Nanobody substitutions against an Aeromonas KilA-N domain-containing protein

The site on this Aeromonas KilA-N domain-containing protein is a short, largely helical stretch where acidic side chains and a histidine sit beside exposed leucines. A nanobody has to cover the nonpolar surface while supplying partners for the polar groups from which it displaces water. Every structure and outcome here is computed, and none rests on a binding measurement.

Target sequence: MKIKFNNKNYTIRQNEDGLYSLTDIERAWLAEGGTGGQLRHWKDTPEVHDMLLSSEIRMISSRGRNGETWGCADAVIEYASYCSKEFRRAVRKAFIELTKGNTYNAAAIAESVAVSPAPGVRIVVA

Starting nanobody: QVQLQESGGGLVQAGGSLTLSCAVSGLTSNTNGLGWFRQAPGKEREFVAAIGVKNGNTYYTDSVKGRFTISRDNAKNTVFLQMNSLKPEDTAVYYCAARLAGRFYYPSDQKGYAYWGQGTQVTVSS

Co-folded model of the target and the binder:
């Protein structure tokens, strides 16, 4: 995924489980001179603990010297919001663009299976 | 409403093991955690362990890490506290408690817990 912020593009890695690097989000924020918004502090807020317990967000951290944090799309948006309103807006825009690509693929698949009584073409959602 | 009933307390020698059980009824979708707290004579009630109802994530106070294990049997609506390598300092009344979502307290903060059992005594002798 790429985030456009202040006319610069930042690459956010995605792992094999489809989780996004929150570590890369923090690096992008710091590269823009962002203050506050430390990932470690956000992770230890009561709100994040509550959302994790409710499974509202999913997040994992690897152990080791290069300890990285990976999160679902909702976790990424919540962390970006903690950093700033403008950074959240940029991150949300990146996800909307990804959804446009996936919508084309999903619509093509749904069209091939969702037609009744006209076989061969189906439309599930506009 | 949510009802909690502890069992399994008793007298045990130092270095021994004990398993506490908490029978839980009336859980709602607003319950996101179950926890164990303890209170020694003349001391404030303190956090021991918690488990997420939906995600299964566990939390422990530092003095019990590696010795105590919280677990849950979803089929029987029972939460357990396995206590190993018991010390005289573990002597207390142990309470089971249910945590409500959306209050934004840490899992270790008793203010996030709305429903409490009556407690079970654990005594660890030398």
């Amino acid at each position: 995924m790429k985030i456009k912020f202040n006319n610069k593009n930042y690459t956010i890695r995605q792992n094999e489980d489809g989780l996004y690097s929150l570590t890369d989000i923090e690096r992008a924020w710091l590269a823009e001179g962002g203050t506050g918004g430390q990932l470690r502090h956000w992770k230890d807020t009561p709100e994040v603990h509550d959302m994790l317990l409710s499974s509202e967000i999913r997040m994992i951290s690897s152990r080791g010297r290069n300890g990285e944090t990976w999160g679902c799309a909702d976790a990424v948006i919540e962390y970006a919001s903690y950093c700033s309103k403008e950074f959240r807006r940029a991150v949300r825009k990146a996800f909307i663009e990804l959804t446009k690509g996936n919508t084309y693929n999903a619509a093509a698949i749904a069209e091939s299976v969702a037609v009744s009584p006209a076989p061969g073409v189906r439309i599930v959602v506009a | 409403q949510v009802q909690l009933q502890e069992s399994g307390g008793g007298l045990v020698q130092a270095g021994g093991s004990l398993t506490l059980s908490c029978a839980v009824s009336g859980l709602t979708s607003n319950t996101n955690g179950l926890g164990w707290f303890r209170q020694a004579p003349g001391k404030e009630r303190e956090f021991v362990a918690a488990i997420g109802v939906k995600n299964g994530n566990t939390y422990y106070t530092d003095s019990v890490k590696g010795r105590f294990t919280i677990s849950r049997d979803n089929a029987k609506n029972t939460v357990f506290l396995q206590m190993n390598s018991l010390k005289p300092e573990d002597t207390a009344v142990y309470y089971c408690a249910a945590r409500l979502a959306g209050r934004f307290y840490y899992p270790s903060d008793q203010k996030g817990y709305a429903y409490w059992g009556q407690g079970t005594q654990v005594t660890v002798s030398s």

Numbering is sequential along each chain, with no antibody scheme applied. Residues belong to the nanobody unless marked as the target's. Each candidate is made from and compared with the parent sequence, the best design up to that point.

1. With p.Asn57Ile + p.Phe104Tyr, predicted binding is much stronger. In CDR2, Asn57 has no steady contact, whereas Ile57 rests against target Leu52, a natural partner for a branched hydrocarbon. In CDR3, Tyr104 lies on target Glu47 and Asp50 as phenylalanine does. Asn55 trades its contact with target Leu53 for a hydrogen bond to target Ser55. The new leucine contact is a plausible cause, although neither substitution is tested alone. This candidate becomes the parent sequence.

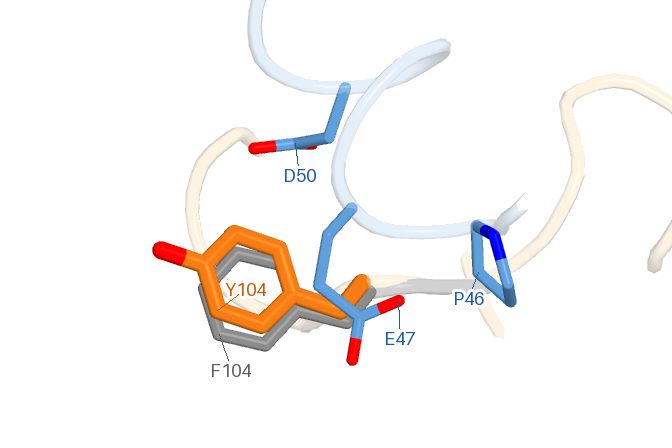
The p.Phe104Tyr site beside target Pro46, Glu47 and Asp50, with the old side chain gray, the new one orange and target residues blue. Throughout, dashed lines are the polar contacts of just the one model drawn; some don't hold up in repeat predictions, and the text doesn't count them.

2. p.Tyr59Gly + p.Leu100Phe + p.Tyr106Trp gives a large predicted loss. No reliable binding geometry emerges, so only the old contacts can be read. Tyr59 in CDR2 hydrogen-bonds to target His49 and covers it and Leu53, which glycine cannot do. Tyr106 in CDR3 bonds to the backbone of target Asp44 and lies over Thr45, Pro46 and His49, while Leu100 only grazes target Asp50. Disturbing both tyrosines probably undermines the grip around the histidine.

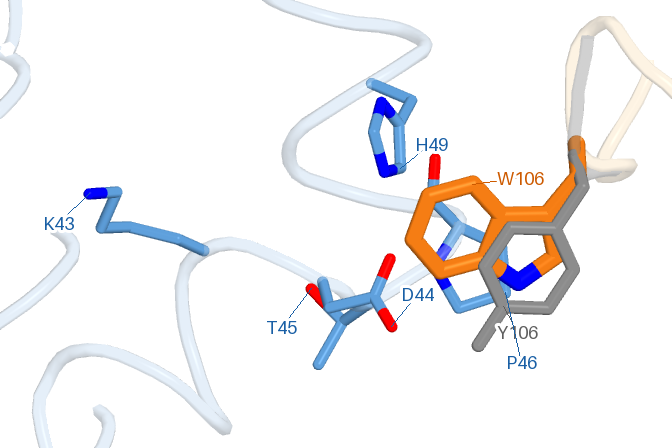
The p.Tyr106Trp site, overlaid on the parent's pose, near target Asp44, Thr45, Pro46 and His49.

3. The modelled interaction gets much weaker with p.Arg99Ser + p.Leu100Ser, and the nanobody's placement is uncertain. Arg99 in CDR3 forms a salt bridge with target Asp50 and leans on Leu53. Serine offers neither the charge nor the reach, a likely explanation, though Leu100 might also support the loop.

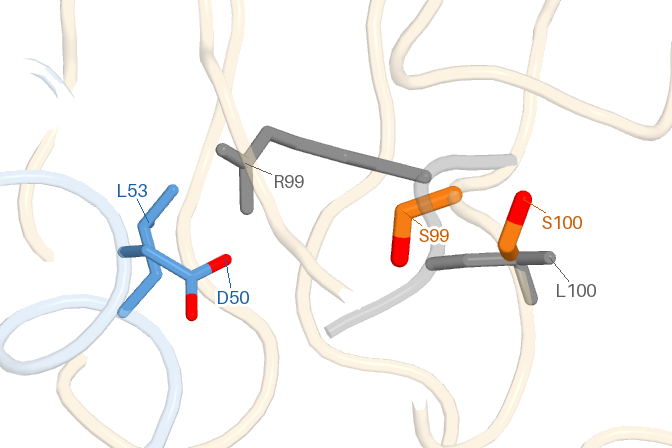
The p.Arg99Ser + p.Leu100Ser sites, overlaid on the parent's pose, with target Asp50 and Leu53.

4. p.Tyr105Arg + p.Tyr106Ile is predicted to weaken binding sharply. Position 105 only brushes target Pro46 with either residue. Ile106 still meets target Pro46 and His49 but loses Thr45 and, lacking a hydroxyl, the Asp44 backbone bond. Asn32 in CDR1 and Pro107 in CDR3 also shed contacts, suggesting that the disturbance spreads.

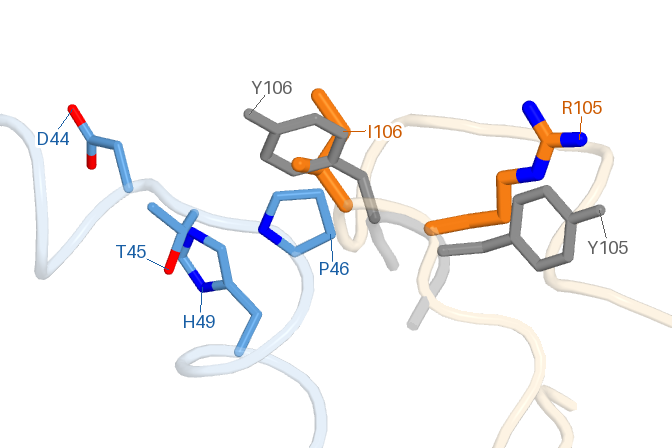
The p.Tyr105Arg + p.Tyr106Ile sites beside target Asp44, Thr45, Pro46 and His49.

5. For p.Lys54Ser + p.Ile57Met + p.Tyr106Trp, predicted binding is far weaker. Position 54 in CDR2 stays marginal, and Met57 keeps the contact with target Leu52. Trp106 covers target Asp44 through Pro46 and His49 but makes no hydrogen bond, and Asn55 loses its bond to target Ser55. A larger ring apparently does not make up for the missing polar links.

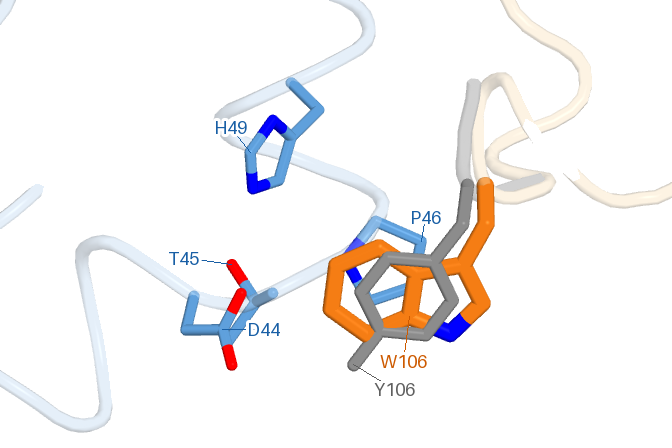
The p.Tyr106Trp site with target Asp44, Thr45, Pro46 and His49.

6. A large predicted loss follows p.Tyr104Thr + p.Tyr106His, with no dependable model of the complex. Threonine removes the ring lying on target Glu47 and Asp50, and histidine may be too short to reach the target Asp44 backbone. Their effects cannot be separated.

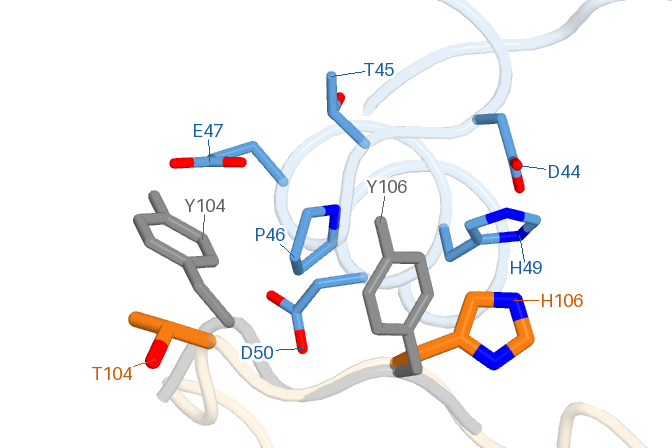
The p.Tyr104Thr + p.Tyr106His sites, overlaid on the parent's pose, near target Asp44, Pro46, Glu47, His49 and Asp50.

7. With p.Gly102Asn + p.Tyr104Arg + p.Tyr105Leu, all in CDR3, the modelled interaction gets stronger. Asn102 retains glycine's backbone hydrogen bond to target Asp50. Arg104 gives up the tyrosine's contacts and, like Leu105, only grazes target Pro46. The unchanged Arg103 now settles against target Glu47 and Asp50 and forms a backbone-to-backbone bond with Glu47, while Asn32 loses a bond to the Asp50 backbone. The loop seems to rearrange, bringing a positive side chain onto acidic surface. All three substitutions enter the parent sequence.

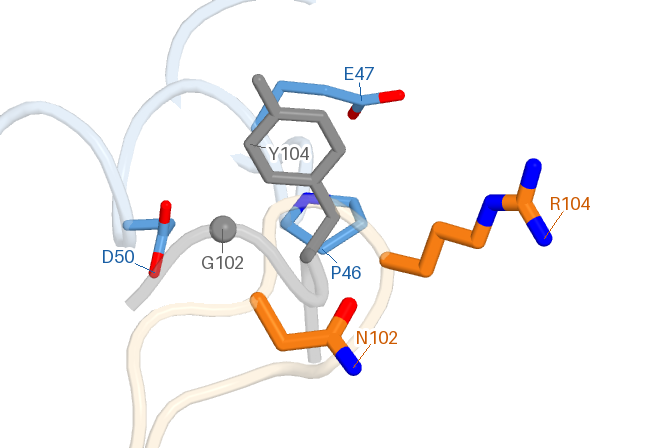
The p.Gly102Asn + p.Tyr104Arg sites beside target Pro46, Glu47 and Asp50.

8. Predicted binding is much weaker for p.Gly52Ala + p.Asn55Asp + p.Arg99Tyr, which yields no trustworthy pose. Gly52 in CDR2 is barely in contact with target Leu53. Asn55 bonds to target Ser55 and the Leu52 backbone, and aspartate lacks its side-chain hydrogen donor. Tyrosine cannot replace the Arg99 salt bridge. Shifting the charge toward negative probably suits this acidic site poorly.

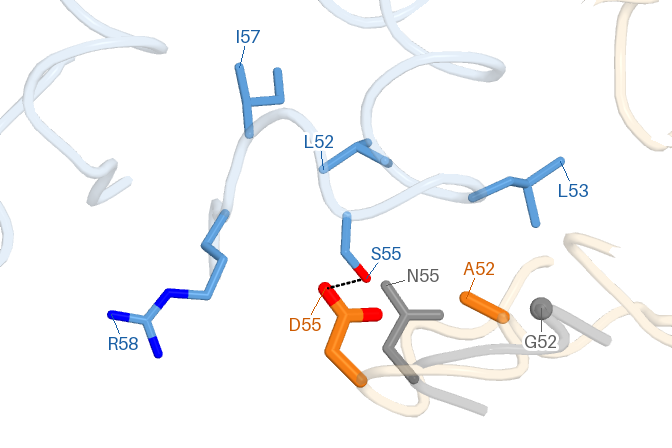
The p.Gly52Ala + p.Asn55Asp sites near target Leu52, Leu53 and Ser55.

9. p.Tyr59Trp + p.Tyr106Leu + p.Pro107Val is predicted to weaken binding. Trp59 extends onto target Leu52 but drops the His49 hydrogen bond, and Leu106 keeps the tyrosine's packing without the Asp44 bond. Val107 leaves target Leu53 and gains a backbone bond to His49. Arg103 exchanges its backbone bond with target Glu47 for a salt bridge to Asp50, and Asn32 lets go of target Ser54. The new contacts appear not to repay those lost.

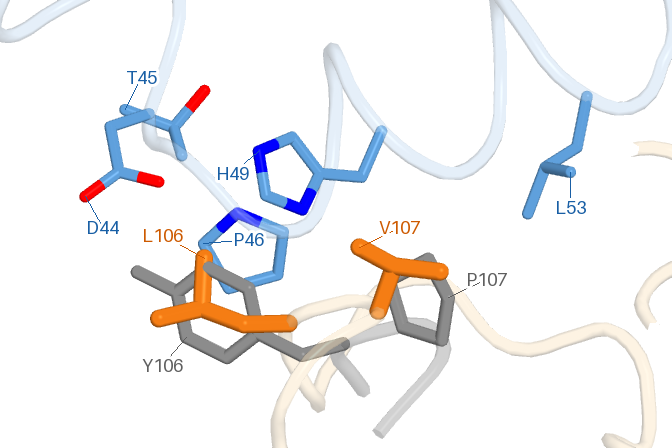
The p.Tyr106Leu + p.Pro107Val sites with target Asp44, Thr45, Pro46, His49 and Leu53.

10. The modelled interaction gets far weaker with p.Tyr59His + p.Tyr106Glu, and its geometry is unresolved. Both tyrosines flanking target His49 are replaced. Histidine has less reach, and glutamate would put a negative charge near target Asp44, which may add repulsion to the loss of a ring.

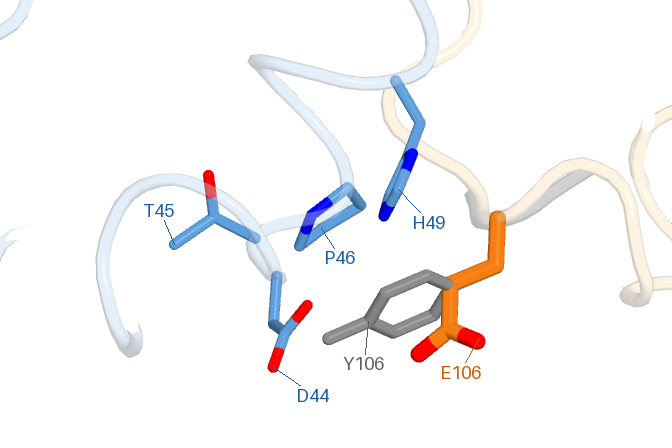
The p.Tyr106Glu site, overlaid on the parent's pose, near target Asp44, Thr45, Pro46 and His49.

11. p.Asn32Leu + p.Asn55Met + p.Arg103Lys brings a large predicted loss. Asn32 hydrogen-bonds to target Asp50 and Ser54, whereas Leu32 merely touches Ser54. Met55 likewise meets target Ser55 without either of asparagine's bonds. In the parent sequence, Arg103 contacts target Glu47, Asp50 and Met51 and forms a salt bridge with Glu56, but Lys103 only skims Asp50. Asn102 also loses its bond. Despite a few new contacts elsewhere, much of the polar network is gone.

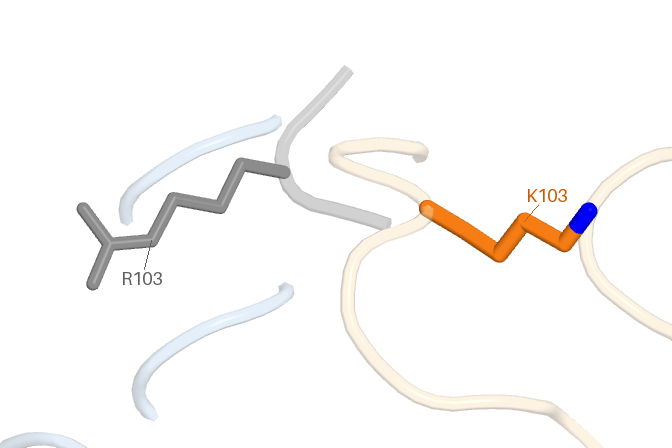
The p.Arg103Lys site, with the old binder overlaid on the new pose and no target residue close enough to draw.

12. With p.Asn55Lys + p.Tyr59Phe, predicted binding is much weaker. Lys55 hardly reaches target Ser55 and makes neither hydrogen bond. Phe59 preserves the packing on target His49 and Leu53 but has no hydroxyl to bond with. Over in CDR3, Arg103 loses its hold on target Glu47 and Asp50 as Arg104 moves onto Glu47, a shift the local contacts do not explain.

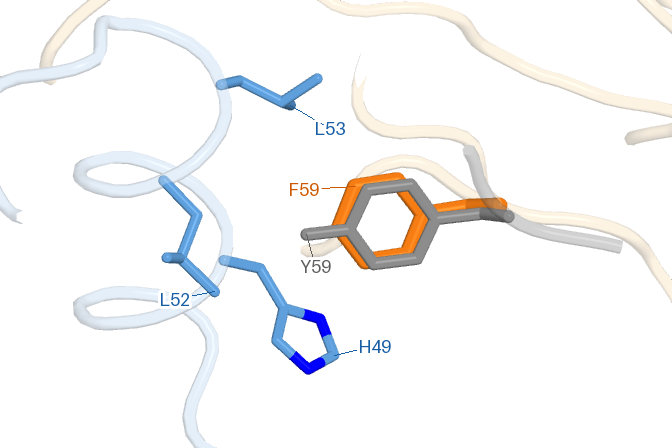
The p.Tyr59Phe site beside target His49, Leu52 and Leu53.

13. p.Asn55Gln + p.Ile57Thr + p.Asn102Asp is predicted to weaken binding greatly. Gln55 keeps an amide but only rests on target Ser55, suggesting that length matters. The smaller, more polar Thr57 scarcely meets target Leu52. Asp102 loses the backbone bond to target Asp50, perhaps through charge repulsion, and Arg104 again takes over from Arg103 at target Glu47.

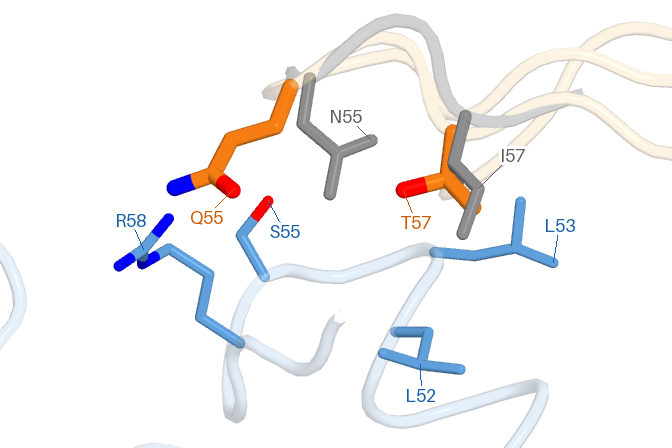
The p.Asn55Gln + p.Ile57Thr sites near target Leu52, Leu53 and Ser55.

14. For p.Asn32Phe + p.Asn55Arg + p.Tyr59Asp, the predicted loss is large and no convincing complex forms. Two compact, hydrogen-bonding amides give way to bulky groups, and a carboxylate replaces the ring over target His49 and Leu53. Any of the three could be responsible.

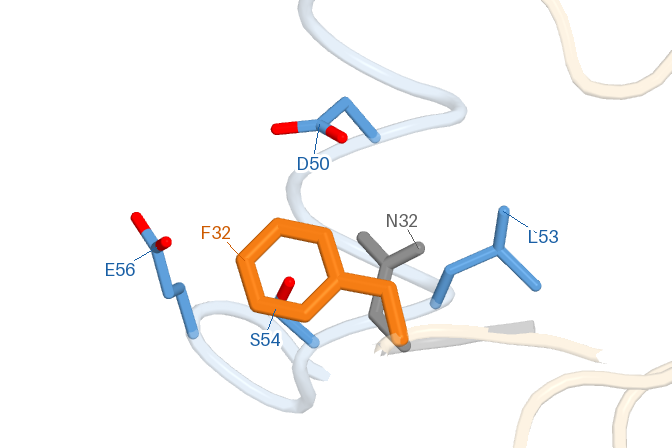
The p.Asn32Phe site, overlaid on the parent's pose, with target Asp50, Leu53, Ser54 and Glu56.

15. The modelled interaction gets much weaker with p.Asn32Leu + p.Arg99Tyr, and the nanobody cannot be placed reliably. Both original side chains engage target Asp50, one by a hydrogen bond and one by a salt bridge. Their replacements probably leave that carboxylate short of partners.

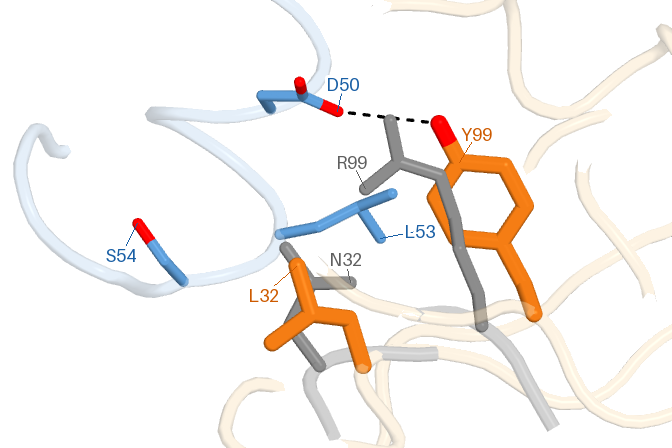
The p.Asn32Leu + p.Arg99Tyr sites with target Asp50, Leu53 and Ser54.

16. Predicted binding is far weaker with p.Ile57Thr + p.Asn102Gly + p.Leu105Tyr. Thr57 loses target Leu52 and only brushes Leu53. The two reversions change little locally, as Gly102 keeps the backbone bond to target Asp50 and Tyr105 stays peripheral. Arg103 nevertheless loses its contacts with target Glu47 and Asp50, while Arg104 meets Glu47. Either the lost leucine contact or the altered loop could account for the result.

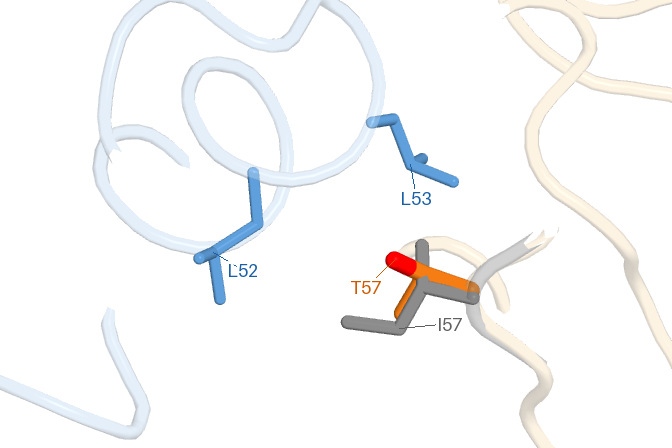
The p.Ile57Thr site beside target Leu52 and Leu53.

The best design is candidate 7, which differs from the start by p.Asn57Ile + p.Gly102Asn + p.Phe104Arg + p.Tyr105Leu. Its interface is modelled with confidence, and its predicted binding is much stronger than that of the starting nanobody.

Final nanobody: QVQLQESGGGLVQAGGSLTLSCAVSGLTSNTNGLGWFRQAPGKEREFVAAIGVKNGITYYTDSVKGRFTISRDNAKNTVFLQMNSLKPEDTAVYYCAARLANRRLYPSDQKGYAYWGQGTQVTVSS

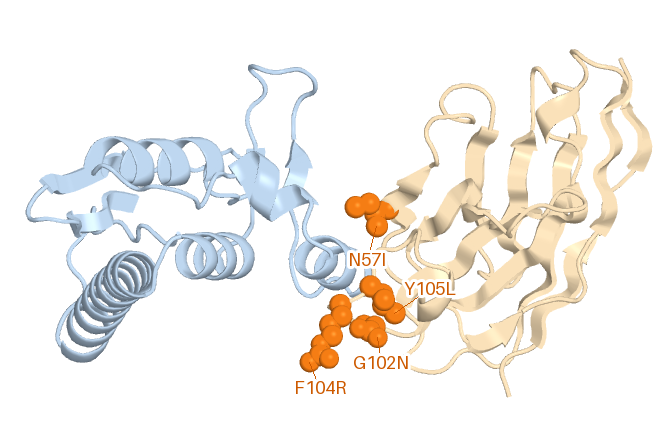
The whole final complex, with the target pale blue, the nanobody pale orange and side chains that differ from the start as orange spheres.

Every candidate combines substitutions, so preferences at single positions remain inferences. The predictions favor surrounding target Asp50 with partners: Arg99 for a salt bridge, Asn32 for a hydrogen bond and the backbone at position 102. They favor arginine at 103, spanning target Glu47 to Glu56, and tyrosines at 59 and 106, whose rings flank target His49 while they bond to that residue and the Asp44 backbone. Target Leu52 appears to want a nonpolar side chain such as Ile57, with the short amide of Asn55 bonding alongside, and Pro107 helps cover target His49 and Leu53. Positions 104 and 105 make little direct contact in the best design but may shape the loop. The predictions disfavor adding acidic residues, placing threonine at 57, and trading the hydrogen-bonding asparagines or tyrosines for side chains that merely fill the space.